# A nanobody against a DUF2958 domain protein

A glutamate on a helix, surrounded by polar groups from the binder, is the landmark of this site. The target is a DUF2958 domain-containing protein from Verrucomicrobiaceae, and the binder is a nanobody. Every structure and binding outcome described here is a computed prediction, not a measurement.

Target sequence: MPLIPEHLRRELVLNYRITDVAPHAEVATPDHRPEVRLFTPNANAVWLLTELNPDTNVAFGLGDLGVGSPELGYIDLDELEALAAVEGFEIEVDLEFDTMRRLSEWAERARVAGRIEDW

Starting nanobody: DVQLVESGGGLVQPGGSLRLSCAASGRKVDMPRMGWFRQAPGKEREFVVAISLIGKTNDAVSLEGRFTISRDNAKNTVYLQINSLRPEDTAVYYCASSLNVIIGGYFLEGFYQYWGQGTLVTVSS

This is the structural model for those sequences.
């Protein structure tokens, strides 16, 4: 069973394509709103994703491992999906997640708080 | 919490080989990213090699491929094979573990949340 439902995956891929063309069109890199929130019910990890490169399966977003250091970066979904398959380590998608905030706003709030907080 | 115990260090002659082990224990979640670092006397701790949960490896280019990491997920154990040992490889070797899935940064100490106590490797003529 895929970790990210197909309709959400398509939103991430669309955002990636918008970002991918920005340098060629000489426009600023977009600051997307996160479309996907993943979390661990039995650990303190949260990931907010904005983009997904469908050719590499590499996402972009804000990750928080629950150790006081939330971080923007590229996320290897092959690794994340393998982690989700480990018995006893559960990663769930938040199907109710919807935000008007851009990823940069989420990142700054998380930097100040030391964790990704609900808004 | 994850607890890491290194073993296999000791005194070896130049040109020899040595295999270090790092056994992980603790909560049910395994070690998704594992790395080896080393600290020679009077030096800062430096990256040696890392392995991901799905088996992707990265090594320090300056070590010329002499250091190979492997993992045995059934035993929650990671190994460091050191070949063609040189006196400059003398160091305390540390195993480190991370849940981080962010690409890059595996060569930085801050990437890793758990650290072992280290095992000493001495290469002496």
């Amino acid at each position: 069973m895929p970790l990210i439902p197909e309709h959400l995956r398509r939103e991430l891929v669309l955002n990636y394509r918008i970002t991918d063309v920005a340098p060629h069109a000489e426009v600023a890199t977009p600051d997307h709103r996160p479309e996907v929130r993943l979390f661990t019910p039995n650990a303190n990890a949260v990931w907010l994703l904005t983009e997904l490169n469908p050719d590499t399966n590499v996402a972009f977003g804000l990750g928080d491992l629950g150790v006081g250091s939330p971080e923007l970066g590229y996320i290897d979904l092959d690794e994340l999906e393998a982690l989700a398959a480990v018995e006893g380590f559960e990663i769930e998608v938040d199907l109710e997640f919807d935000t008007m905030r851009r990823l940069s706003e989420w990142a700054e709030r998380a930097r100040v708080a030391g964790r990704i907080e609900d808004w | 919490d994850v607890q890491l115990v290194e073993s296999g260090g000791g005194l070896v002659q130049p040109g020899g080989s040595l295999r270090l082990s790092c056994a992980a224990s603790g909560r049910k979640v395994d070690m998704p990213r594992m790395g080896w670092f080393r600290q020679a006397p009077g030096k800062e701790r430096e990256f040696v090699v890392a392995i991901s949960l799905i088996g992707k490896t990265n090594d320090a280019v300056s070590l010329e491929g002499r250091f190979t990491i492997s993992r045995d997920n059934a035993k929650n154990t990671v190994y460091l094979q050191i070949n063609s040992l040189r006196p400059e490889d003398t160091a305390v070797y540390y195993c480190a573990s991370s849940l981080n899935v962010i690409i890059g940064g595996y060569f930085l100490e801050g990437f890793y949340q758990y650290w072992g106590q280290g095992t000493l490797v001495t290469v002496s003529s």

Numbering is sequential along each chain, without an antibody numbering scheme. The glutamate is target E79. Its helix faces the nanobody's CDR1 and CDR2 loops, while CDR3 lies against neighboring target strands. All replacements are in the nanobody, and each mutant is compared with the parent, the best design so far.

## The helix and its flanking loops

Problem 1. What does L99→P in CDR3 do?

Solution. It is predicted to diminish binding. L99 only grazes target L65, L83 and F89, yet the mutant cannot be placed reliably on the target. Proline restricts the backbone and lacks an amide hydrogen, so it may distort CDR3.

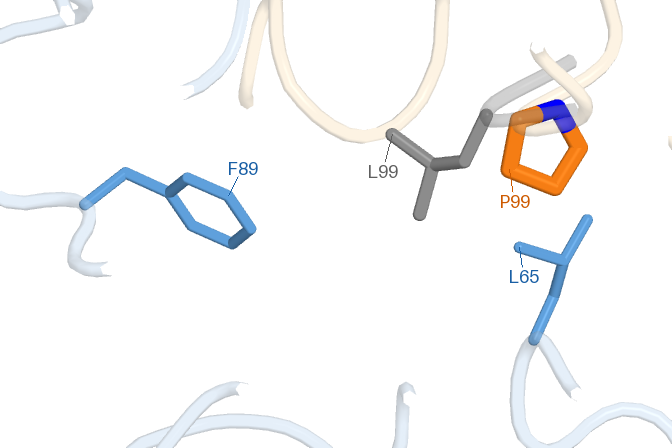
L99→P near target L65 and F89, with the old side chain gray, the new one orange and target residues blue. Here and below, any dashes link polar atoms that lie close in one sampled model; the discussion ignores those that don't recur across predictions.

Problem 2. How does the design fare with V29→Y in CDR1 and I54→Y in CDR2?

Solution. The pair is computed to be strongly unfavorable. In the parent, V29 rests on target F89 and I54 on target E79; the mutant has no dependable docking position. Either tyrosine might be too bulky.

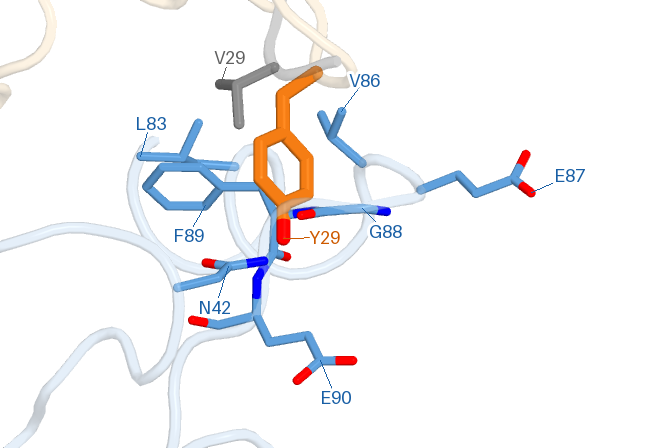
V29→Y, laid onto the parent's pose, near target L83, V86 and F89.

Problem 3. What follows from R33→V in CDR1?

Solution. This replacement is predicted to boost binding, and the mutant becomes the parent. R33 forms a salt bridge with target E79, whereas V33 makes no lasting contact, and binder V101 also loses touch with E79. The contacts do not explain the gain. Perhaps confining and dehydrating the arginine costs more than its salt bridge returns.

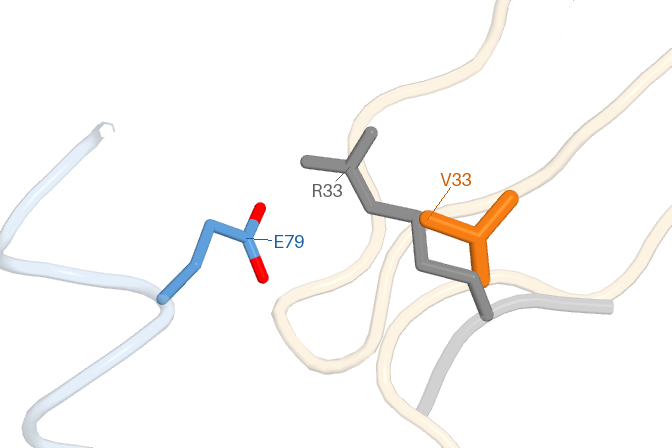
R33→V beside target E79.

## The helix and the strands beside it

Problem 4. What happens with L53→N in CDR2 and I102→V in CDR3?

Solution. Predicted binding diminishes sharply. L53 covers target A82 and L83 and hydrogen-bonds to E79 through the backbone, while I102 lies against target E71, G73 and I75. The mutant's placement is uncertain. Polar asparagine probably suits the nonpolar helix face poorly, though the shorter valine may contribute.

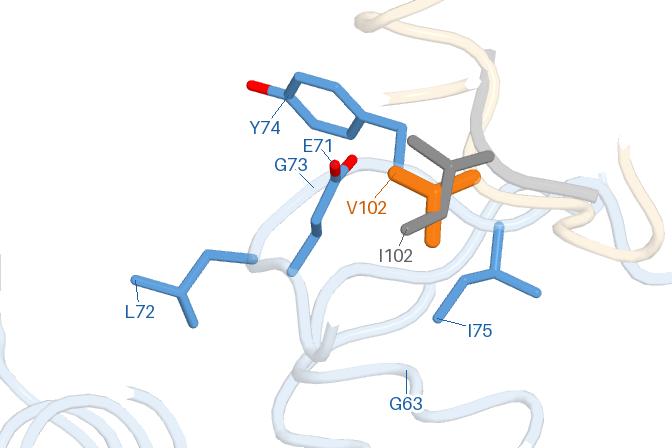
I102→V near target E71, G73 and I75.

Problem 5. What is the effect of S52→Y in CDR2 with V101→T in CDR3?

Solution. Together they are computed to be highly unfavorable. S52 hydrogen-bonds to target E79, and V101 sits against target I75 and L80; no reliable complex emerges for the mutant. Tyrosine may crowd the glutamate, or threonine may bring a hydroxyl into a greasy spot.

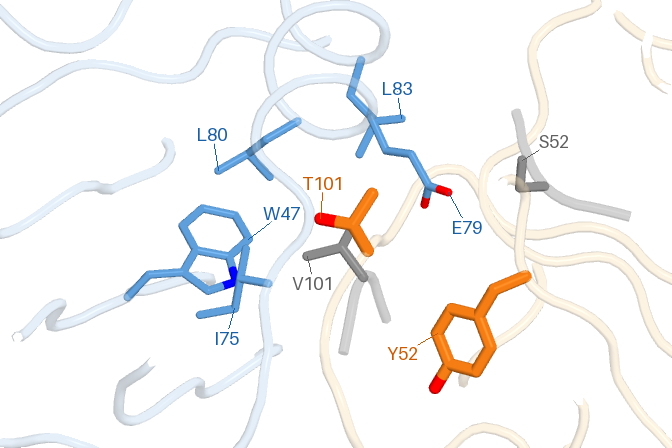
V101→T and S52→Y near target W47, I75, E79 and L80.

Problem 6. How does CDR2 respond to L53→W and I54→L?

Solution. Predicted binding is essentially unchanged, so the parent stays. W53 keeps target L83 and trades A82 for V86. L54 adds target D78 and A82 to the isoleucine's contact with E79. Both backbone hydrogen bonds to E79 survive, and binder V29 meets target F89. Extra contacts do not guarantee a gain.

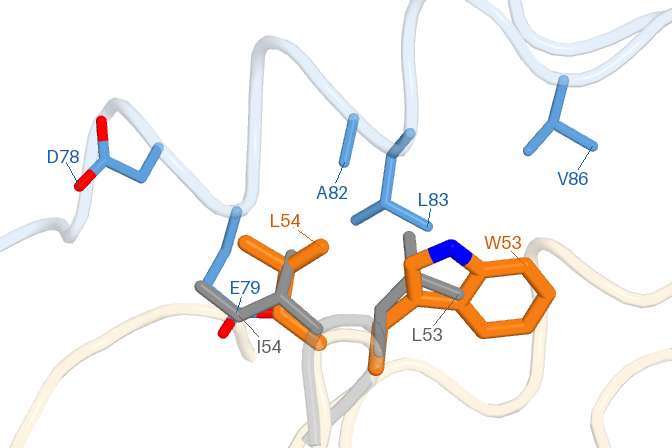
L53→W and I54→L along target D78, E79, A82, L83 and V86.

Problem 7. What if I54→L is paired with K28→F in CDR1?

Solution. The combination is computed to be favorable, and both replacements pass into the new parent. K28 has no steady partner, but F28 reaches target A43, G88 and F89. L54 again spans target D78, E79 and A82. The ring plausibly buries nonpolar surface at the rim, although neither replacement is tested alone.

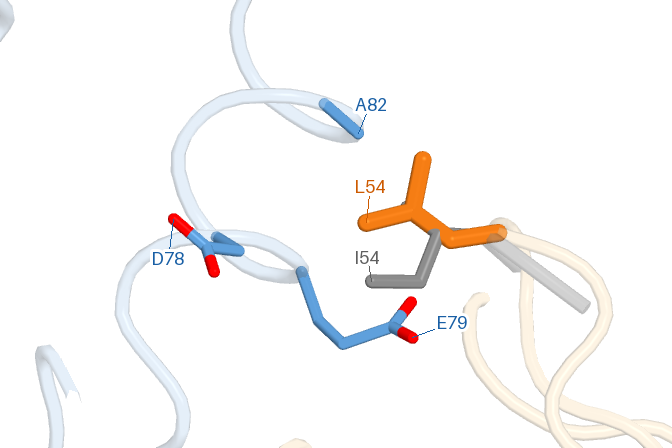
I54→L against target D78, E79 and A82.

Problem 8. What does L54→P do in CDR2?

Solution. It is predicted to diminish binding greatly. L54 lies across target D78, E79 and A82, with a backbone hydrogen bond to E79, and the mutant finds no convincing fit. Proline cannot donate such a bond and may also bend the loop.

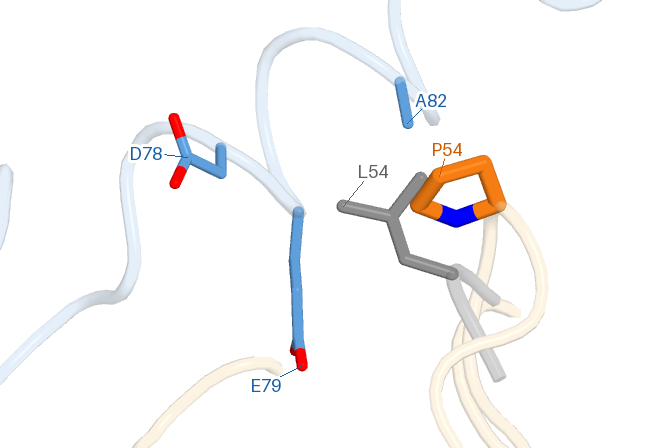
L54→P near target D78, E79 and A82.

Problem 9. How do L53→F in CDR2 and L99→V in CDR3 compare with the parent?

Solution. They are computed to be unfavorable. F53 retains the leucine's contacts and adds target V86. V99 keeps target L65 but no longer reaches F89, and binder V101 loses target I75. Looser packing around CDR3 may be responsible, though the phenylalanine cannot be excluded.

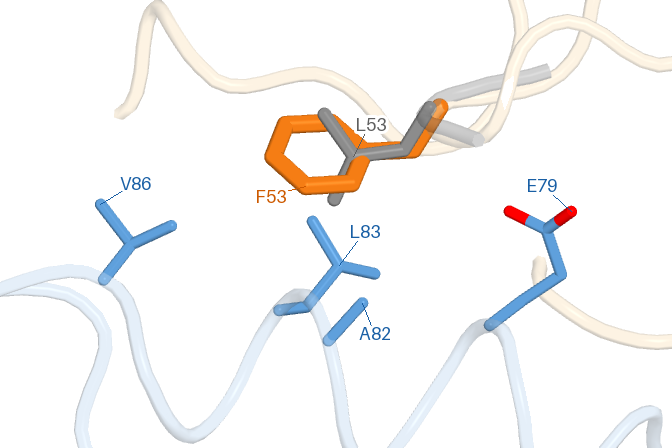
L53→F beside target E79, A82, L83 and V86.

## The strand edge and the surrounding rim

Problem 10. What comes of I102→K and I103→Y in CDR3?

Solution. The pair is predicted to diminish binding. K102 exchanges packing against target E71 and G73 for a salt bridge to E71. Y103 keeps target V58 and Y74, including the backbone hydrogen bond to Y74, but loses D76. Binder V101 loses target I75 while gaining E79 and a backbone bond to D76, and binder K56 gains a salt bridge to E79. The tyrosine may fit poorly enough to outweigh these additions.

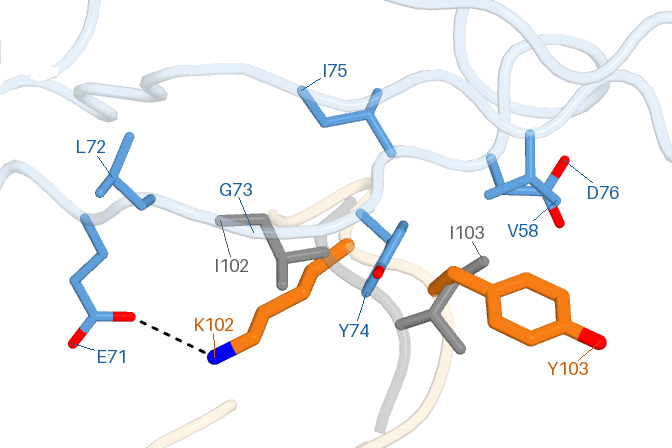
I103→Y and I102→K near target V58, E71, Y74 and D76.

Problem 11. What results from F28→M in CDR1 and L53→A in CDR2?

Solution. The computed effect is severely unfavorable. F28 touches target A43, G88 and F89, and L53 covers target A82 and L83; the mutant's position is unresolved. Alanine likely leaves the helix face uncovered, and flexible methionine may substitute poorly for the ring.

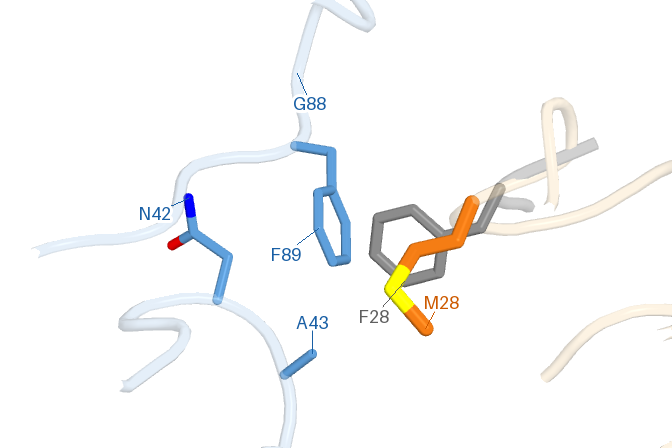
F28→M near target A43, G88 and F89.

Problem 12. How do L54→D in CDR2 and I102→A in CDR3 affect the design?

Solution. They are predicted to diminish binding steeply, and the mutant cannot be docked with confidence. Aspartate would put a negative charge where L54 meets acidic target D78 and E79. Alanine would remove most of the side chain lying against target E71 and G73. Either could account for the loss.

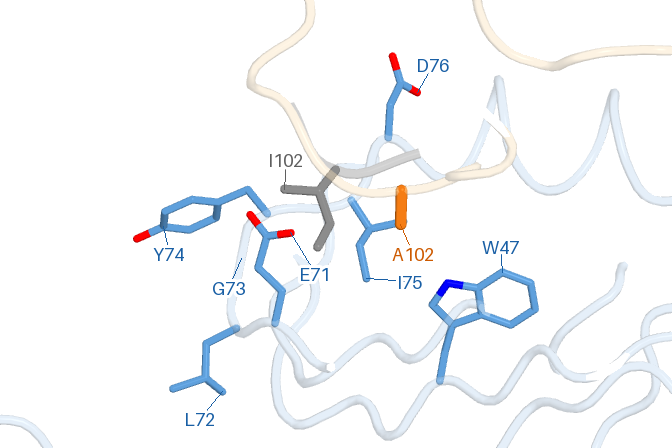
I102→A, laid onto the parent's pose, near target E71, G73 and I75.

Problem 13. What happens with S52→T in CDR2 and I102→R in CDR3?

Solution. This mutant is predicted to boost binding and becomes the parent. T52 preserves serine's hydrogen bond to target E79 and adds packing there. R102 gives up target G73 but both lies along E71 and forms a salt bridge with it. Binder V101 gains a backbone hydrogen bond to target D76, and binder I103 gains target I75. Both replacements seem to combine polar pairing with packing, but their shares cannot be separated.

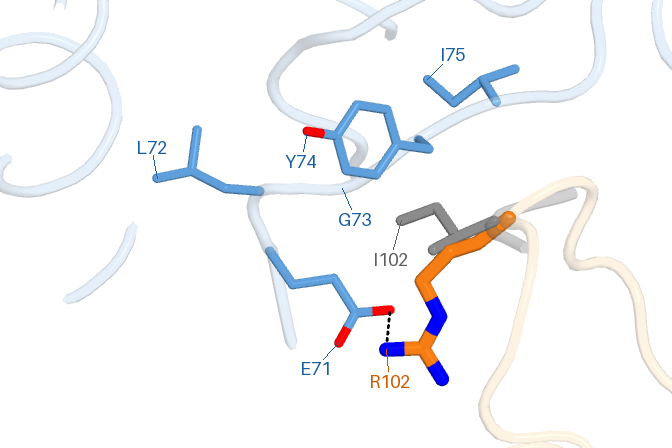
I102→R near target E71, G73 and Y74.

Problem 14. What is the effect of P32→L in CDR1 with L54→I in CDR2?

Solution. It is computed to be unfavorable. P32 touches target L83, whereas L32 has no persistent partner, and binder D30 loses target V86. I54 keeps target D78 and E79, including the backbone bond, but misses A82. Proline may hold CDR1 in shape, and leucine at 54 may reach along the helix better.

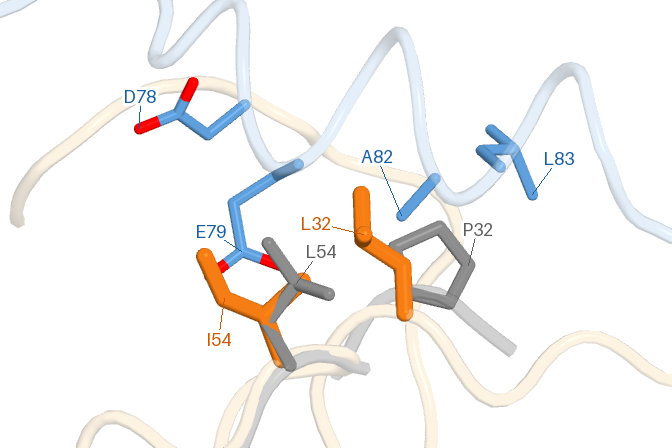
L54→I and P32→L near target D78, E79, A82 and L83.

Problem 15. What does I103→T do in CDR3?

Solution. Predicted binding diminishes. T103 keeps target V58, Y74 and D76 and the backbone bond to Y74, but loses I75. Binder R102 stops packing against target E71, while binder V101 picks up E79. The smaller, more polar threonine probably fills this spot less well.

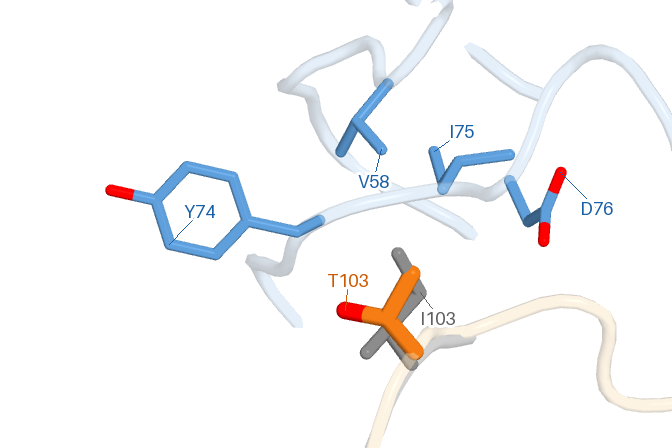
I103→T against target V58, Y74, I75 and D76.

Problem 16. What if I103→T is combined with N100→E, also in CDR3?

Solution. The pair is computed to be unfavorable. E100 touches target L65 just as N100 does. T103 keeps its backbone bond but loses packing against target Y74 and I75, and binder F28 loses target G88. Since I103→T is unfavorable alone, the glutamate's own effect is unclear.

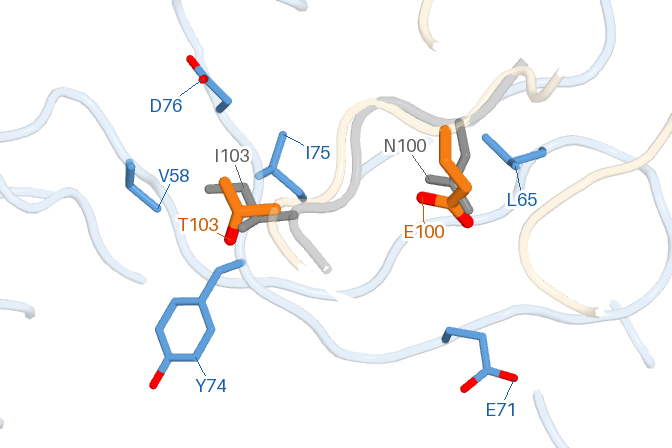
I103→T and N100→E near target V58, L65, Y74 and I75.

## The whole interface

The best design is the mutant from Problem 13, carrying K28→F, R33→V, S52→T, I54→L and I102→R. Its interface is modelled with confidence, and it is predicted to bind far better than the starting nanobody.

Final nanobody: DVQLVESGGGLVQPGGSLRLSCAASGRFVDMPVMGWFRQAPGKEREFVVAITLLGKTNDAVSLEGRFTISRDNAKNTVYLQINSLRPEDTAVYYCASSLNVRIGGYFLEGFYQYWGQGTLVTVSS

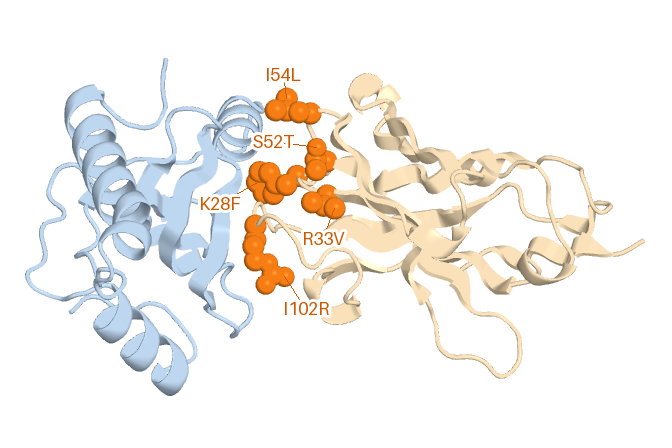
The final complex, with the target pale blue, the binder pale orange and side chains that differ from the start as orange spheres.

Along the helix, the predictions favor engaging target E79 through a small hydroxyl side chain at binder 52 and the backbone at 53 and 54. Binder 53 calls for a sizable hydrophobe over target A82 and L83, and leucine suits 54. Valine is preferred to arginine at 33. At the rim, the best design has binder F28 by target G88 and P32 against target L83.

Along the strands, the predictions favor aliphatic side chains at binder 101 and 103: valine against target W47, I75 and L80, and isoleucine against target V58, Y74 and I75, with backbone bonds to D76 and Y74 respectively. Positive charges sit nearby, binder R102 pairing with target E71 and binder K56 with target D76.

The clearest things to avoid are proline at binder 54 or 99 and threonine at 103. Judging only from paired replacements, the predictions also caution against small or polar residues at 53, aspartate at 54, and tyrosine at 29, 52, 54 or 103.